# Designing a minibinder against a nucleotidyltransferase

The target is a nucleotidyltransferase.

Target sequence: MAKEWIANLAQDIKQKSHEAAEQYGRSQHQAGIITTQGKPFFAAFVSCLEEDVAEIKRQLQGDVTASETTIQTNGLTEVKLIRSRFPWFDARITHHDPTIILDYAKGLGVAGDPAIDRKSRHFAFQVTDDDALYLQDAFDDNPKRFHQPEDLARHILQILFEL

Starting binder, 76 residues: SERIEKAVRKIVAFMETNILVSKQSGSKETPEEQSAFFARVAEDLMEPFGMSESERAEIRRRAKEAEQELLAKYFS

Co-folded model of the target and the binder:
């Protein structure tokens, strides 16, 4: 006659082993999607940034400060955004799997005013149950999901330009 | 300790994803560079939440322990 506590323990171990194996398989599948789709997402995001910066400059044409916003790509994993007039900022955006990282400083003053300290935002790649890629701020308690590269580009430009 | 548990879960999930993606992509990052990146992620996580030094020390300890477990899991 089998002891009941041993049978219950064995069943619990088997269930947890099954759950662990399923989680491992799902994690590997999701990592494969991030591996395949992360770089194209970043490339599309950089293109969206370039388009948005060009439009920002057009909208501000006739304002002496508007032409001071520049965007520079460095390889396939880095883009820099620099604005030398109010509101000034210095931003470096990098693709470091499984994230897109925004490192930035910005200031609201004029010559002699202190700038804010450098800050970082980490946008982590996530995968839905339906295998759709999105990004969200990894450490925000109420993170917005960014399913489209253009939504992330808008969000980052809002961080940099907002007063 | 709910705050600590939440932070550790986020860091562990991040590290696991990075390790799996790095394996699949053939990342050229050295183990030292990877470990430094994980430490940076942990510090960046803790800053906006205003964690005490005691909370930070506990999170760092548990994140490092989890890193060792994950590396053993996927690199053995």

Every structure and binding outcome here is a computed prediction, not a measurement.

## 1. Binder positions 20 and 37

With the starting binder as parent, we change leucine 20 to glutamine and phenylalanine 37 to histidine. Is this mutant predicted to retain, exceed or fall short of the parent's binding?

Result: It falls far short in the prediction, so the parent stays. Leu20, in the binder's first helix, lies against the target's Ser27 and Ala31; glutamine keeps only Ser27. Phe37, in the second helix, covers the target's His96 and Ile101; histidine hydrogen-bonds to His96 but leaves Ile101. Both mutations give up nonpolar contact, a plausible cost that we cannot divide between them.

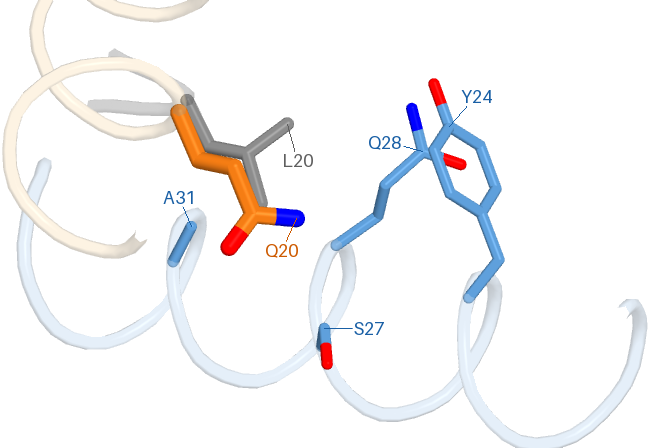
Leucine 20 to glutamine, with the old side chain gray, the new one orange, and the target's Tyr24, Ser27, Gln28 and Ala31 blue. Each close-up shows one of several predicted models, with close polar atoms joined by dashes; some don't hold up in repeat predictions, and the text doesn't count them.

## 2. Binder positions 44, 45 and 74

Is predicted binding lower or higher after changing aspartate 44 to asparagine, leucine 45 to alanine and tyrosine 74 to glutamate?

Result: Lower, and the parent stays. Asn44 touches the target's Ser120 and His122 but lacks aspartate's hydrogen bond to His122. Ala45 still meets the target's Phe139, with less nonpolar surface to offer. In the third helix, Glu74 loses tyrosine's contact with the target's Tyr24. The lost bond and smaller side chain may both matter.

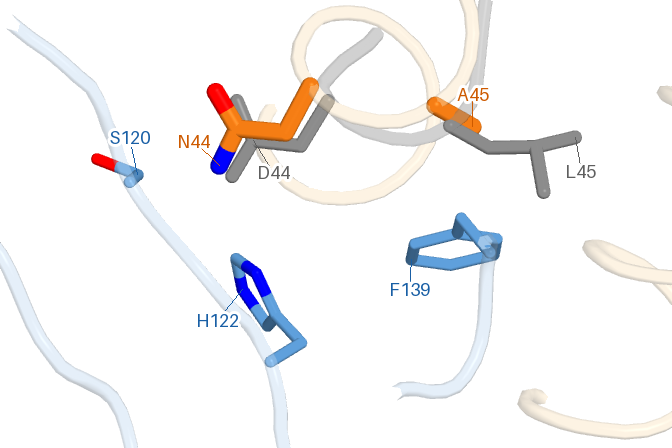
Aspartate 44 to asparagine and leucine 45 to alanine, with the target's Ser120, His122 and Phe139.

## 3. Binder positions 11, 24 and 48

Does the model make the binder stickier with isoleucine 11 to leucine, glutamine 24 to glutamate and proline 48 to glutamine?

Result: Yes, predicted stickier, and this mutant becomes the parent. Positions 11 and 48 previously had no steady contact; now Leu11 grazes the target's Phe139 and Gln48 hydrogen-bonds to its Asp137. Glu24 rests on the target's Ala31 and Gly32, giving up glutamine's bonds to the target backbone. The binder's Lys10 and Phe14 also settle against Phe139. Removing proline may steady the second helix, but no mutation is tested alone.

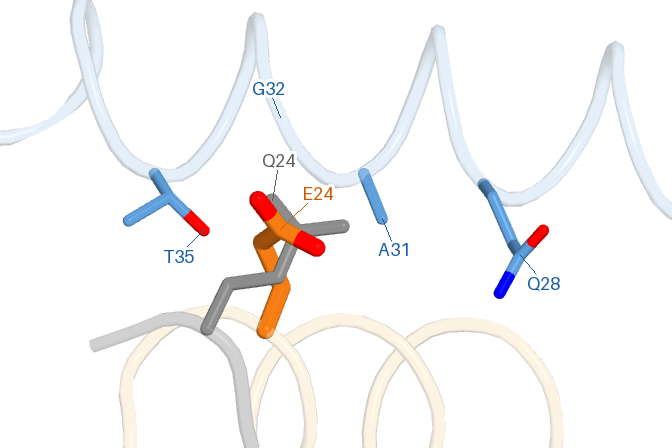
Glutamine 24 to glutamate, with the target's Gln28, Ala31, Gly32 and Thr35.

## 4. Binder positions 40 and 49

With arginine 40 to methionine and phenylalanine 49 to isoleucine, is the mutant predicted to retain, exceed or fall short of the parent's binding?

Result: It retains the predicted binding, and we keep the parent. Met40 gives up a salt bridge to the target's Asp103 and only brushes its His122. Ile49 has less contact with the target's Phe139 than phenylalanine had, while the binder's Leu11 moves closer to that ring. The salt bridge appears dispensable.

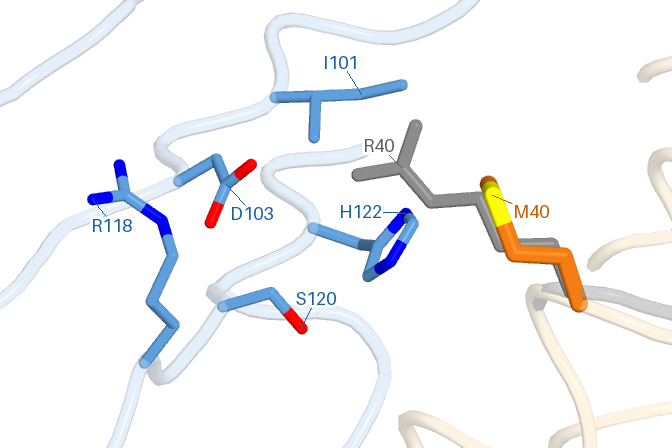
Arginine 40 to methionine, with the target's Ile101, Asp103, Arg118, Ser120 and His122.

## 5. Binder positions 6, 14, 17 and 40

Is modelled binding lower or higher after lysine 6 to arginine, phenylalanine 14 to proline, threonine 17 to phenylalanine and arginine 40 to glutamate?

Result: Lower, so the parent stays. Arg6 preserves a salt bridge to the target's Asp141, and Phe17 extends from the target's Pro98 to Gln30, Ala31 and Ile34. However, Pro14 trades the target's Thr99 and Phe139 for Ala124, and Glu40 loses the bridge to its Asp103. Proline is a natural suspect, since it removes an aromatic ring and disrupts helical hydrogen bonding.

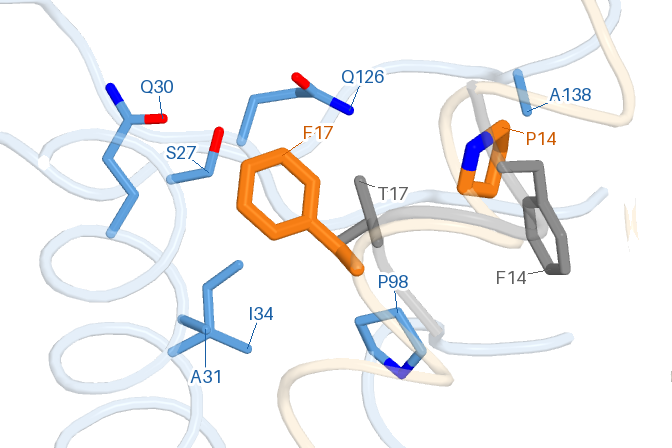
Threonine 17 to phenylalanine and phenylalanine 14 to proline, with target residues including Gln30, Ala31, Ile34 and Pro98.

## 6. Binder positions 6, 20, 40 and 74

Should we expect a stickier binder from lysine 6 to isoleucine, leucine 20 to methionine, arginine 40 to alanine and tyrosine 74 to leucine?

Result: No, it is predicted to be about equally sticky, and the parent stays. Ile6 and Ala40 abandon the salt bridges to the target's Asp141 and Asp103. Met20 lies against the target's Tyr24, Ser27 and Gln28, where leucine made only light contact, and Leu74 keeps the contact with Tyr24. Either those bridges contribute little or the new packing offsets them.

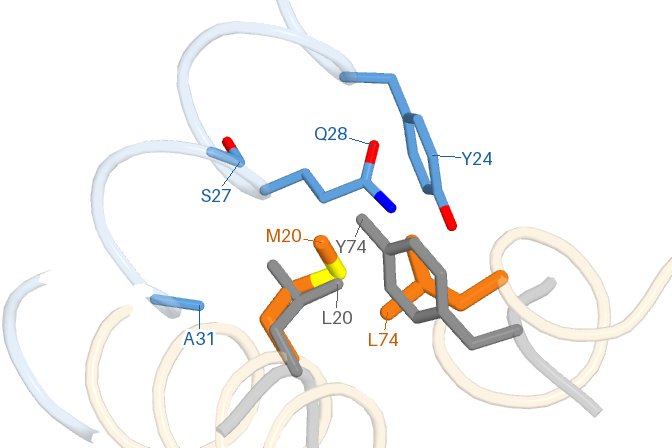
Leucine 20 to methionine and tyrosine 74 to leucine, with the target's Tyr24, Ser27, Gln28 and Ala31.

## 7. Binder positions 6, 29 and 40

Does the mutant with lysine 6 to threonine, glutamate 29 to tyrosine and arginine 40 to lysine retain, exceed or fall short of the parent's predicted binding?

Result: It retains it, and the parent is unchanged. Thr6 loses the bridge to the target's Asp141, but the binder's Lys10 picks one up. In the binder's loop, Tyr29 rests against the target's His96 in place of glutamate's hydrogen bond. Lys40 keeps the bridge to the target's Asp103. Similar contacts seem to stand in for one another.

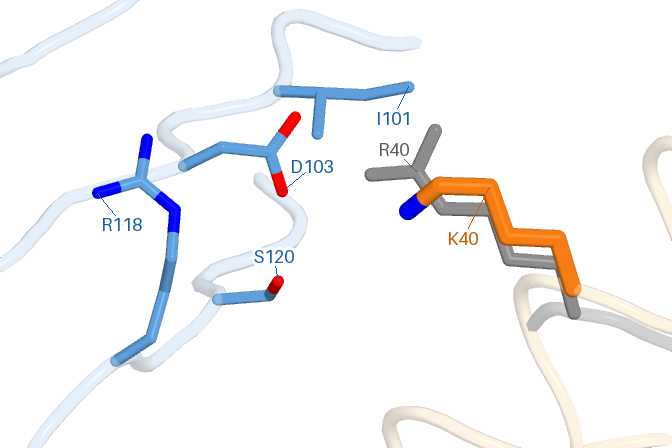
Arginine 40 to lysine, with the target's Ile101, Asp103, Arg118 and Ser120.

## 8. Binder positions 24, 29 and 74

Is computed binding lower or higher after glutamate 24 to tyrosine, glutamate 29 to histidine and tyrosine 74 to phenylalanine?

Result: Neither; it is essentially the same, so we keep the parent. The binder's new Tyr24 keeps contact with the target's Ala31 and exchanges Gly32 for Gln28. His29 touches the target's His96 without the former hydrogen bond. Phe74 loses steady contact with the target's Tyr24, suggesting that this contact alone does not explain the setback in mutant 2.

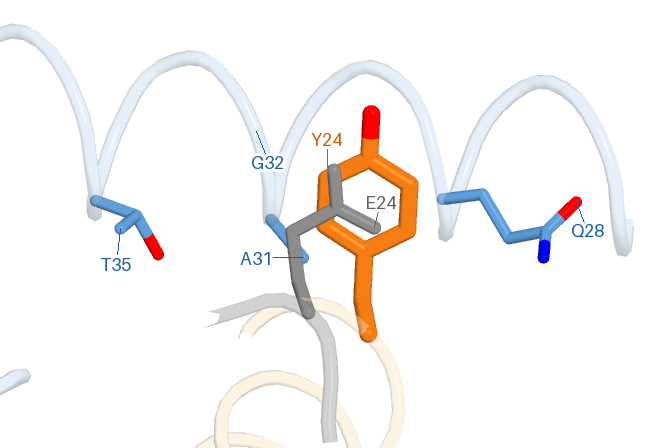
Glutamate 24 to tyrosine, with the target's Gln28, Ala31, Gly32 and Thr35.

## 9. Binder positions 23 and 40

Do lysine 23 to proline and arginine 40 to lysine make the modelled binder stickier?

Result: No, predicted less sticky, and the parent stays. Pro23 loses lysine's light contact with the target's Tyr24, and the binder's neighboring Glu24 leaves the target's Ala31 and Gly32. Lys40 now only skims the target's Asp103 and Ser120. Because mutant 7 tolerates Lys40, proline distorting the first helix is the likelier cause.

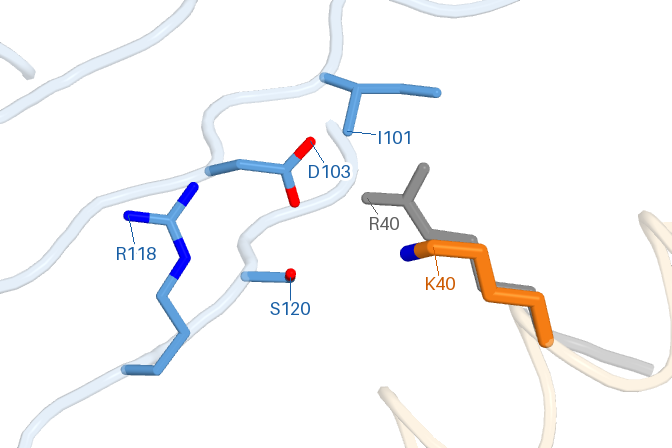
Arginine 40 to lysine, with the target's Ile101, Asp103, Arg118 and Ser120.

## 10. Binder positions 10, 29 and 41

With lysine 10 to arginine, glutamate 29 to leucine and valine 41 to isoleucine, should the mutant retain, exceed or fall short of the parent's computed binding?

Result: It falls far short in the prediction, and the parent stays. Arg10 replaces lysine's packing on the target's Phe139 and bond to the Asp140 backbone with a bond to the Phe139 backbone and a bridge to Asp141. Leu29 loses the hydrogen bond to the target's His96. Ile41 adds the target's His122 to valine's Phe139 contact, while the binder's Phe14 leaves Phe139. These contacts do not readily explain so large a drop.

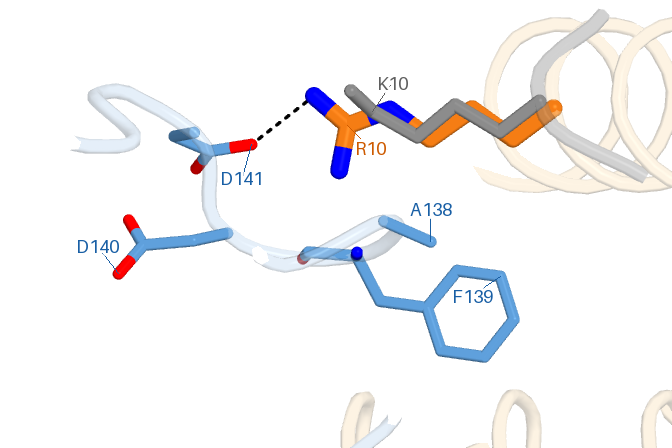
Lysine 10 to arginine, with the target's Ala138, Phe139, Asp140 and Asp141.

## 11. Binder positions 14, 21 and 37

Is predicted binding lower or higher after phenylalanine 14 to alanine, valine 21 to alanine and phenylalanine 37 to serine?

Result: Much lower, so we keep the parent. Ala14 loses the target's Thr99 and scarcely reaches Phe139. Ala21 keeps the target's Asp97 and Pro98 but leaves Ala31 and Ile34. Ser37 reaches neither His96 nor Ile101 on the target. Shrinking these side chains together probably strips much of the interface's hydrophobic center.

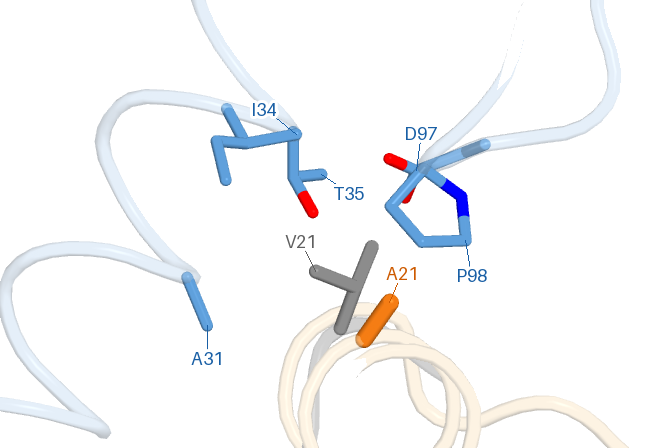
Valine 21 to alanine, with the target's Ala31, Ile34, Thr35, Asp97 and Pro98.

## 12. Binder positions 41 and 45

Do valine 41 to tyrosine and leucine 45 to phenylalanine make the binder stickier in the model?

Result: No, about equally sticky by prediction, and the parent stays. Both new rings meet the target's Phe139, as the smaller residues did, and Tyr41 adds its His122 and Ala138. Meanwhile the binder's Lys10 and Phe14 lose Phe139. The added bulk seems to redistribute contact around that ring without a net gain.

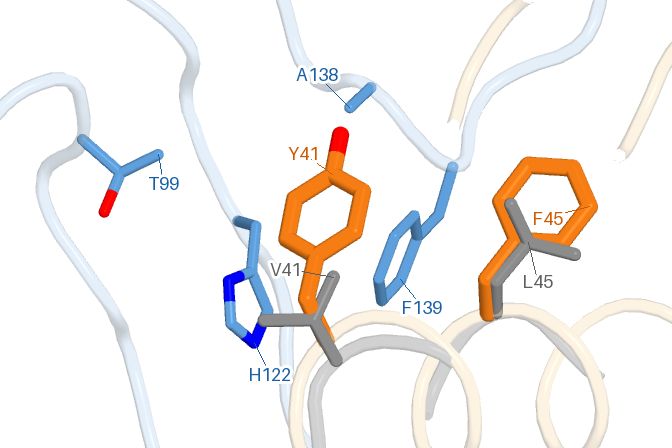
Valine 41 to tyrosine and leucine 45 to phenylalanine, with the target's Thr99, His122, Ala138 and Phe139.

## 13. Binder positions 17 and 47

Is the mutant with threonine 17 to arginine and glutamate 47 to lysine predicted to retain, exceed or fall short of the parent's binding?

Result: It exceeds it in the prediction and becomes the parent. Arg17 rests on the target's Pro98, as threonine did. Glu47 had no steady contact, whereas Lys47 hydrogen-bonds to the backbone of the target's Arg118. The binder's Lys10 also regains a bridge to the target's Asp141. Both mutations add positive charge, which may suit this aspartate-rich surface.

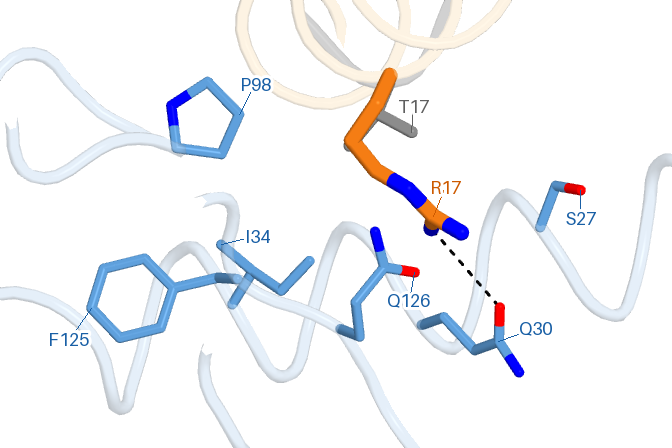
Threonine 17 to arginine, with target residues including Gln30, Ile34, Pro98 and Gln126.

## 14. Binder positions 21 and 23

Is modelled binding lower or higher after valine 21 to tryptophan and lysine 23 to glutamine?

Result: Much lower, and the parent stays. Trp21 keeps valine's contacts with the target's Ala31, Ile34 and Pro98, adding Asp97 and a hydrogen bond to Thr35. Gln23 loses the hydrogen bond that this parent's lysine makes to the target's Tyr24. Elsewhere, the binder's Arg17 lifts off Pro98. Tryptophan may be too bulky here, gaining contacts while displacing its neighbors, though Gln23 could share the blame.

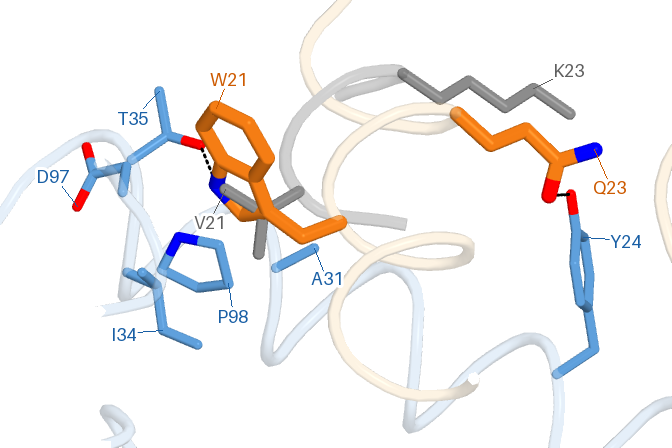
Valine 21 to tryptophan and lysine 23 to glutamine, with the target's Tyr24, Ala31, Ile34, Thr35, Asp97 and Pro98.

## 15. Binder positions 23 and 45

Should lysine 23 to glutamate and leucine 45 to phenylalanine make the binder stickier?

Result: No, predicted less sticky, so the parent stays. Glu23 loses the bond to the target's Tyr24, while Phe45 meets the target's Phe139 just as leucine does. The binder's Lys10 also loses its bridge to the target's Asp141. Mutant 12 tolerates Phe45, albeit beside Tyr41, so suspicion leans toward the charge reversal at 23.

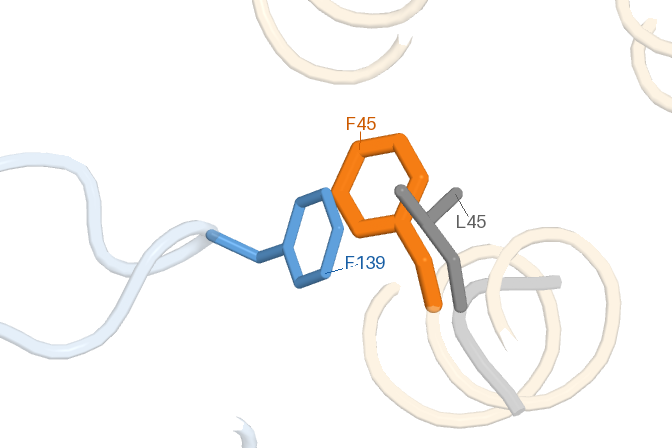
Leucine 45 to phenylalanine, with the target's Phe139.

## 16. Binder positions 18, 37, 49 and 72

With asparagine 18 to histidine, phenylalanine 37 to tyrosine, phenylalanine 49 to histidine and alanine 72 to arginine, does the mutant retain, exceed or fall short of the parent's predicted binding?

Result: It exceeds it and becomes the parent. His18 adds the target's His96 to asparagine's Pro98 contact, and Tyr37 still covers the target's His96 and Ile101. His49 exchanges packing on the target's Phe139 for a hydrogen bond to its backbone, which the binder's Lys10 now also bonds. Arg72, like alanine, makes no steady contact. Adding polar groups while preserving the packing at 37 may explain the gain, but the credit belongs to the set.

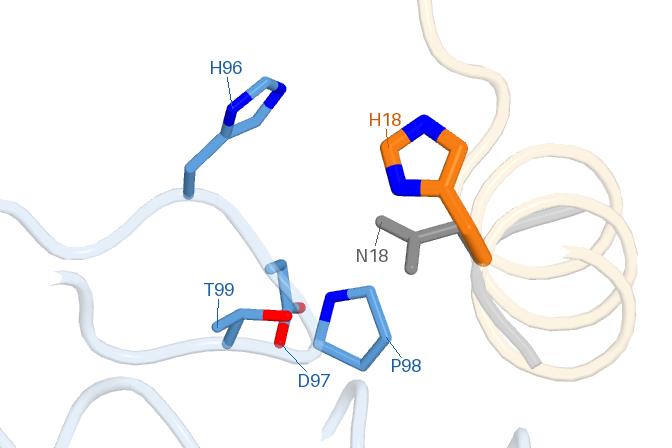
Asparagine 18 to histidine, with the target's His96, Asp97, Pro98 and Thr99.

## 17. Binder positions 17, 18, 37 and 47

Is computed binding lower or higher after arginine 17 to tyrosine, histidine 18 to lysine, tyrosine 37 to histidine and lysine 47 to tyrosine?

Result: Much lower, and the parent stays. Tyr17 leaves the target's Pro98 for Gln30, Ile34 and Gln126. Lys18 hydrogen-bonds to the target's His96 and Asp97 backbone. Tyr47 replaces lysine's salt bridge to the target's Asp117 and bond to the Arg118 backbone with a hydrogen bond to Asp117. As in mutant 1, His37 bonds to His96 but loses Ile101. New hydrogen bonds apparently cannot make up for the lost packing and charge pairing.

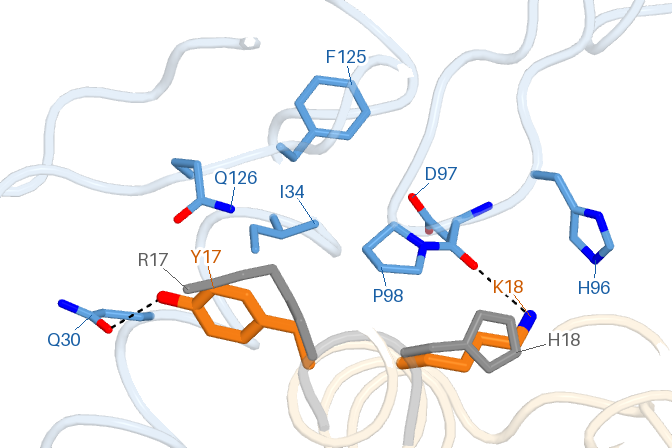
Arginine 17 to tyrosine and histidine 18 to lysine, with target residues including Gln30, Ile34, His96, Asp97, Pro98 and Gln126.

## What does this target want from a binder?

The best design is mutant 16, which also carries the mutations of mutants 3 and 13. It is predicted to bind far better than the starting binder, with a confidently modelled interface.

Final sequence: SERIEKAVRKLVAFMERHILVSKESGSKETPEEQSAYFARVAEDLMKQHGMSESERAEIRRRAKEAEQELLRKYFS

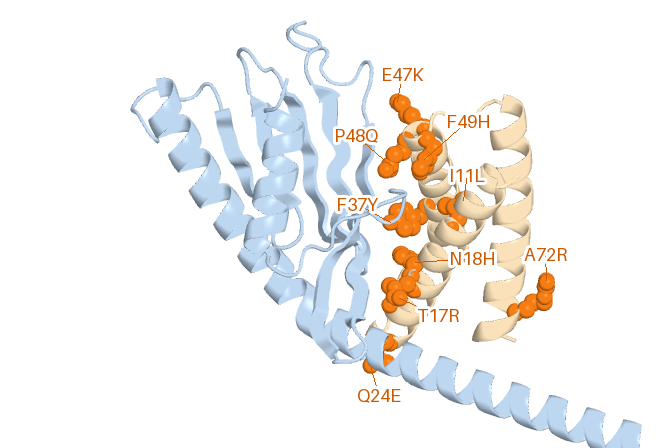
The final complex, with the target pale blue, the binder pale orange and side chains that differ from the start as orange spheres.

The predictions favor a hydrophobic center. The binder's Leu11, Phe14, Val41 and Leu45 surround the target's Phe139, and a compact valine at 21 fits against its Ala31, Ile34 and Pro98. Position 37 does best with phenylalanine or tyrosine spanning the target's His96 and Ile101. The binder's Arg17 and His18 rest on the target's Pro98.

Around that center, they favor polar and positive side chains. The binder's Lys10 and Lys47 pair with the target's Asp141 and Asp117, while Asp44, Gln48 and His49 hydrogen-bond to its His122, Asp137 and Phe139 backbone, respectively. Lysine is worth keeping at 23, since every mutant replacing it fares worse. Binder positions 6, 24, 29, 40 and 74 accept several substitutions.

With the caution that these mutations are all tested in combination, the predictions argue against proline in the first helix, small residues at 14 and 21, tryptophan at 21, and histidine or serine at 37. They favor new hydrogen bonds when the central packing is preserved.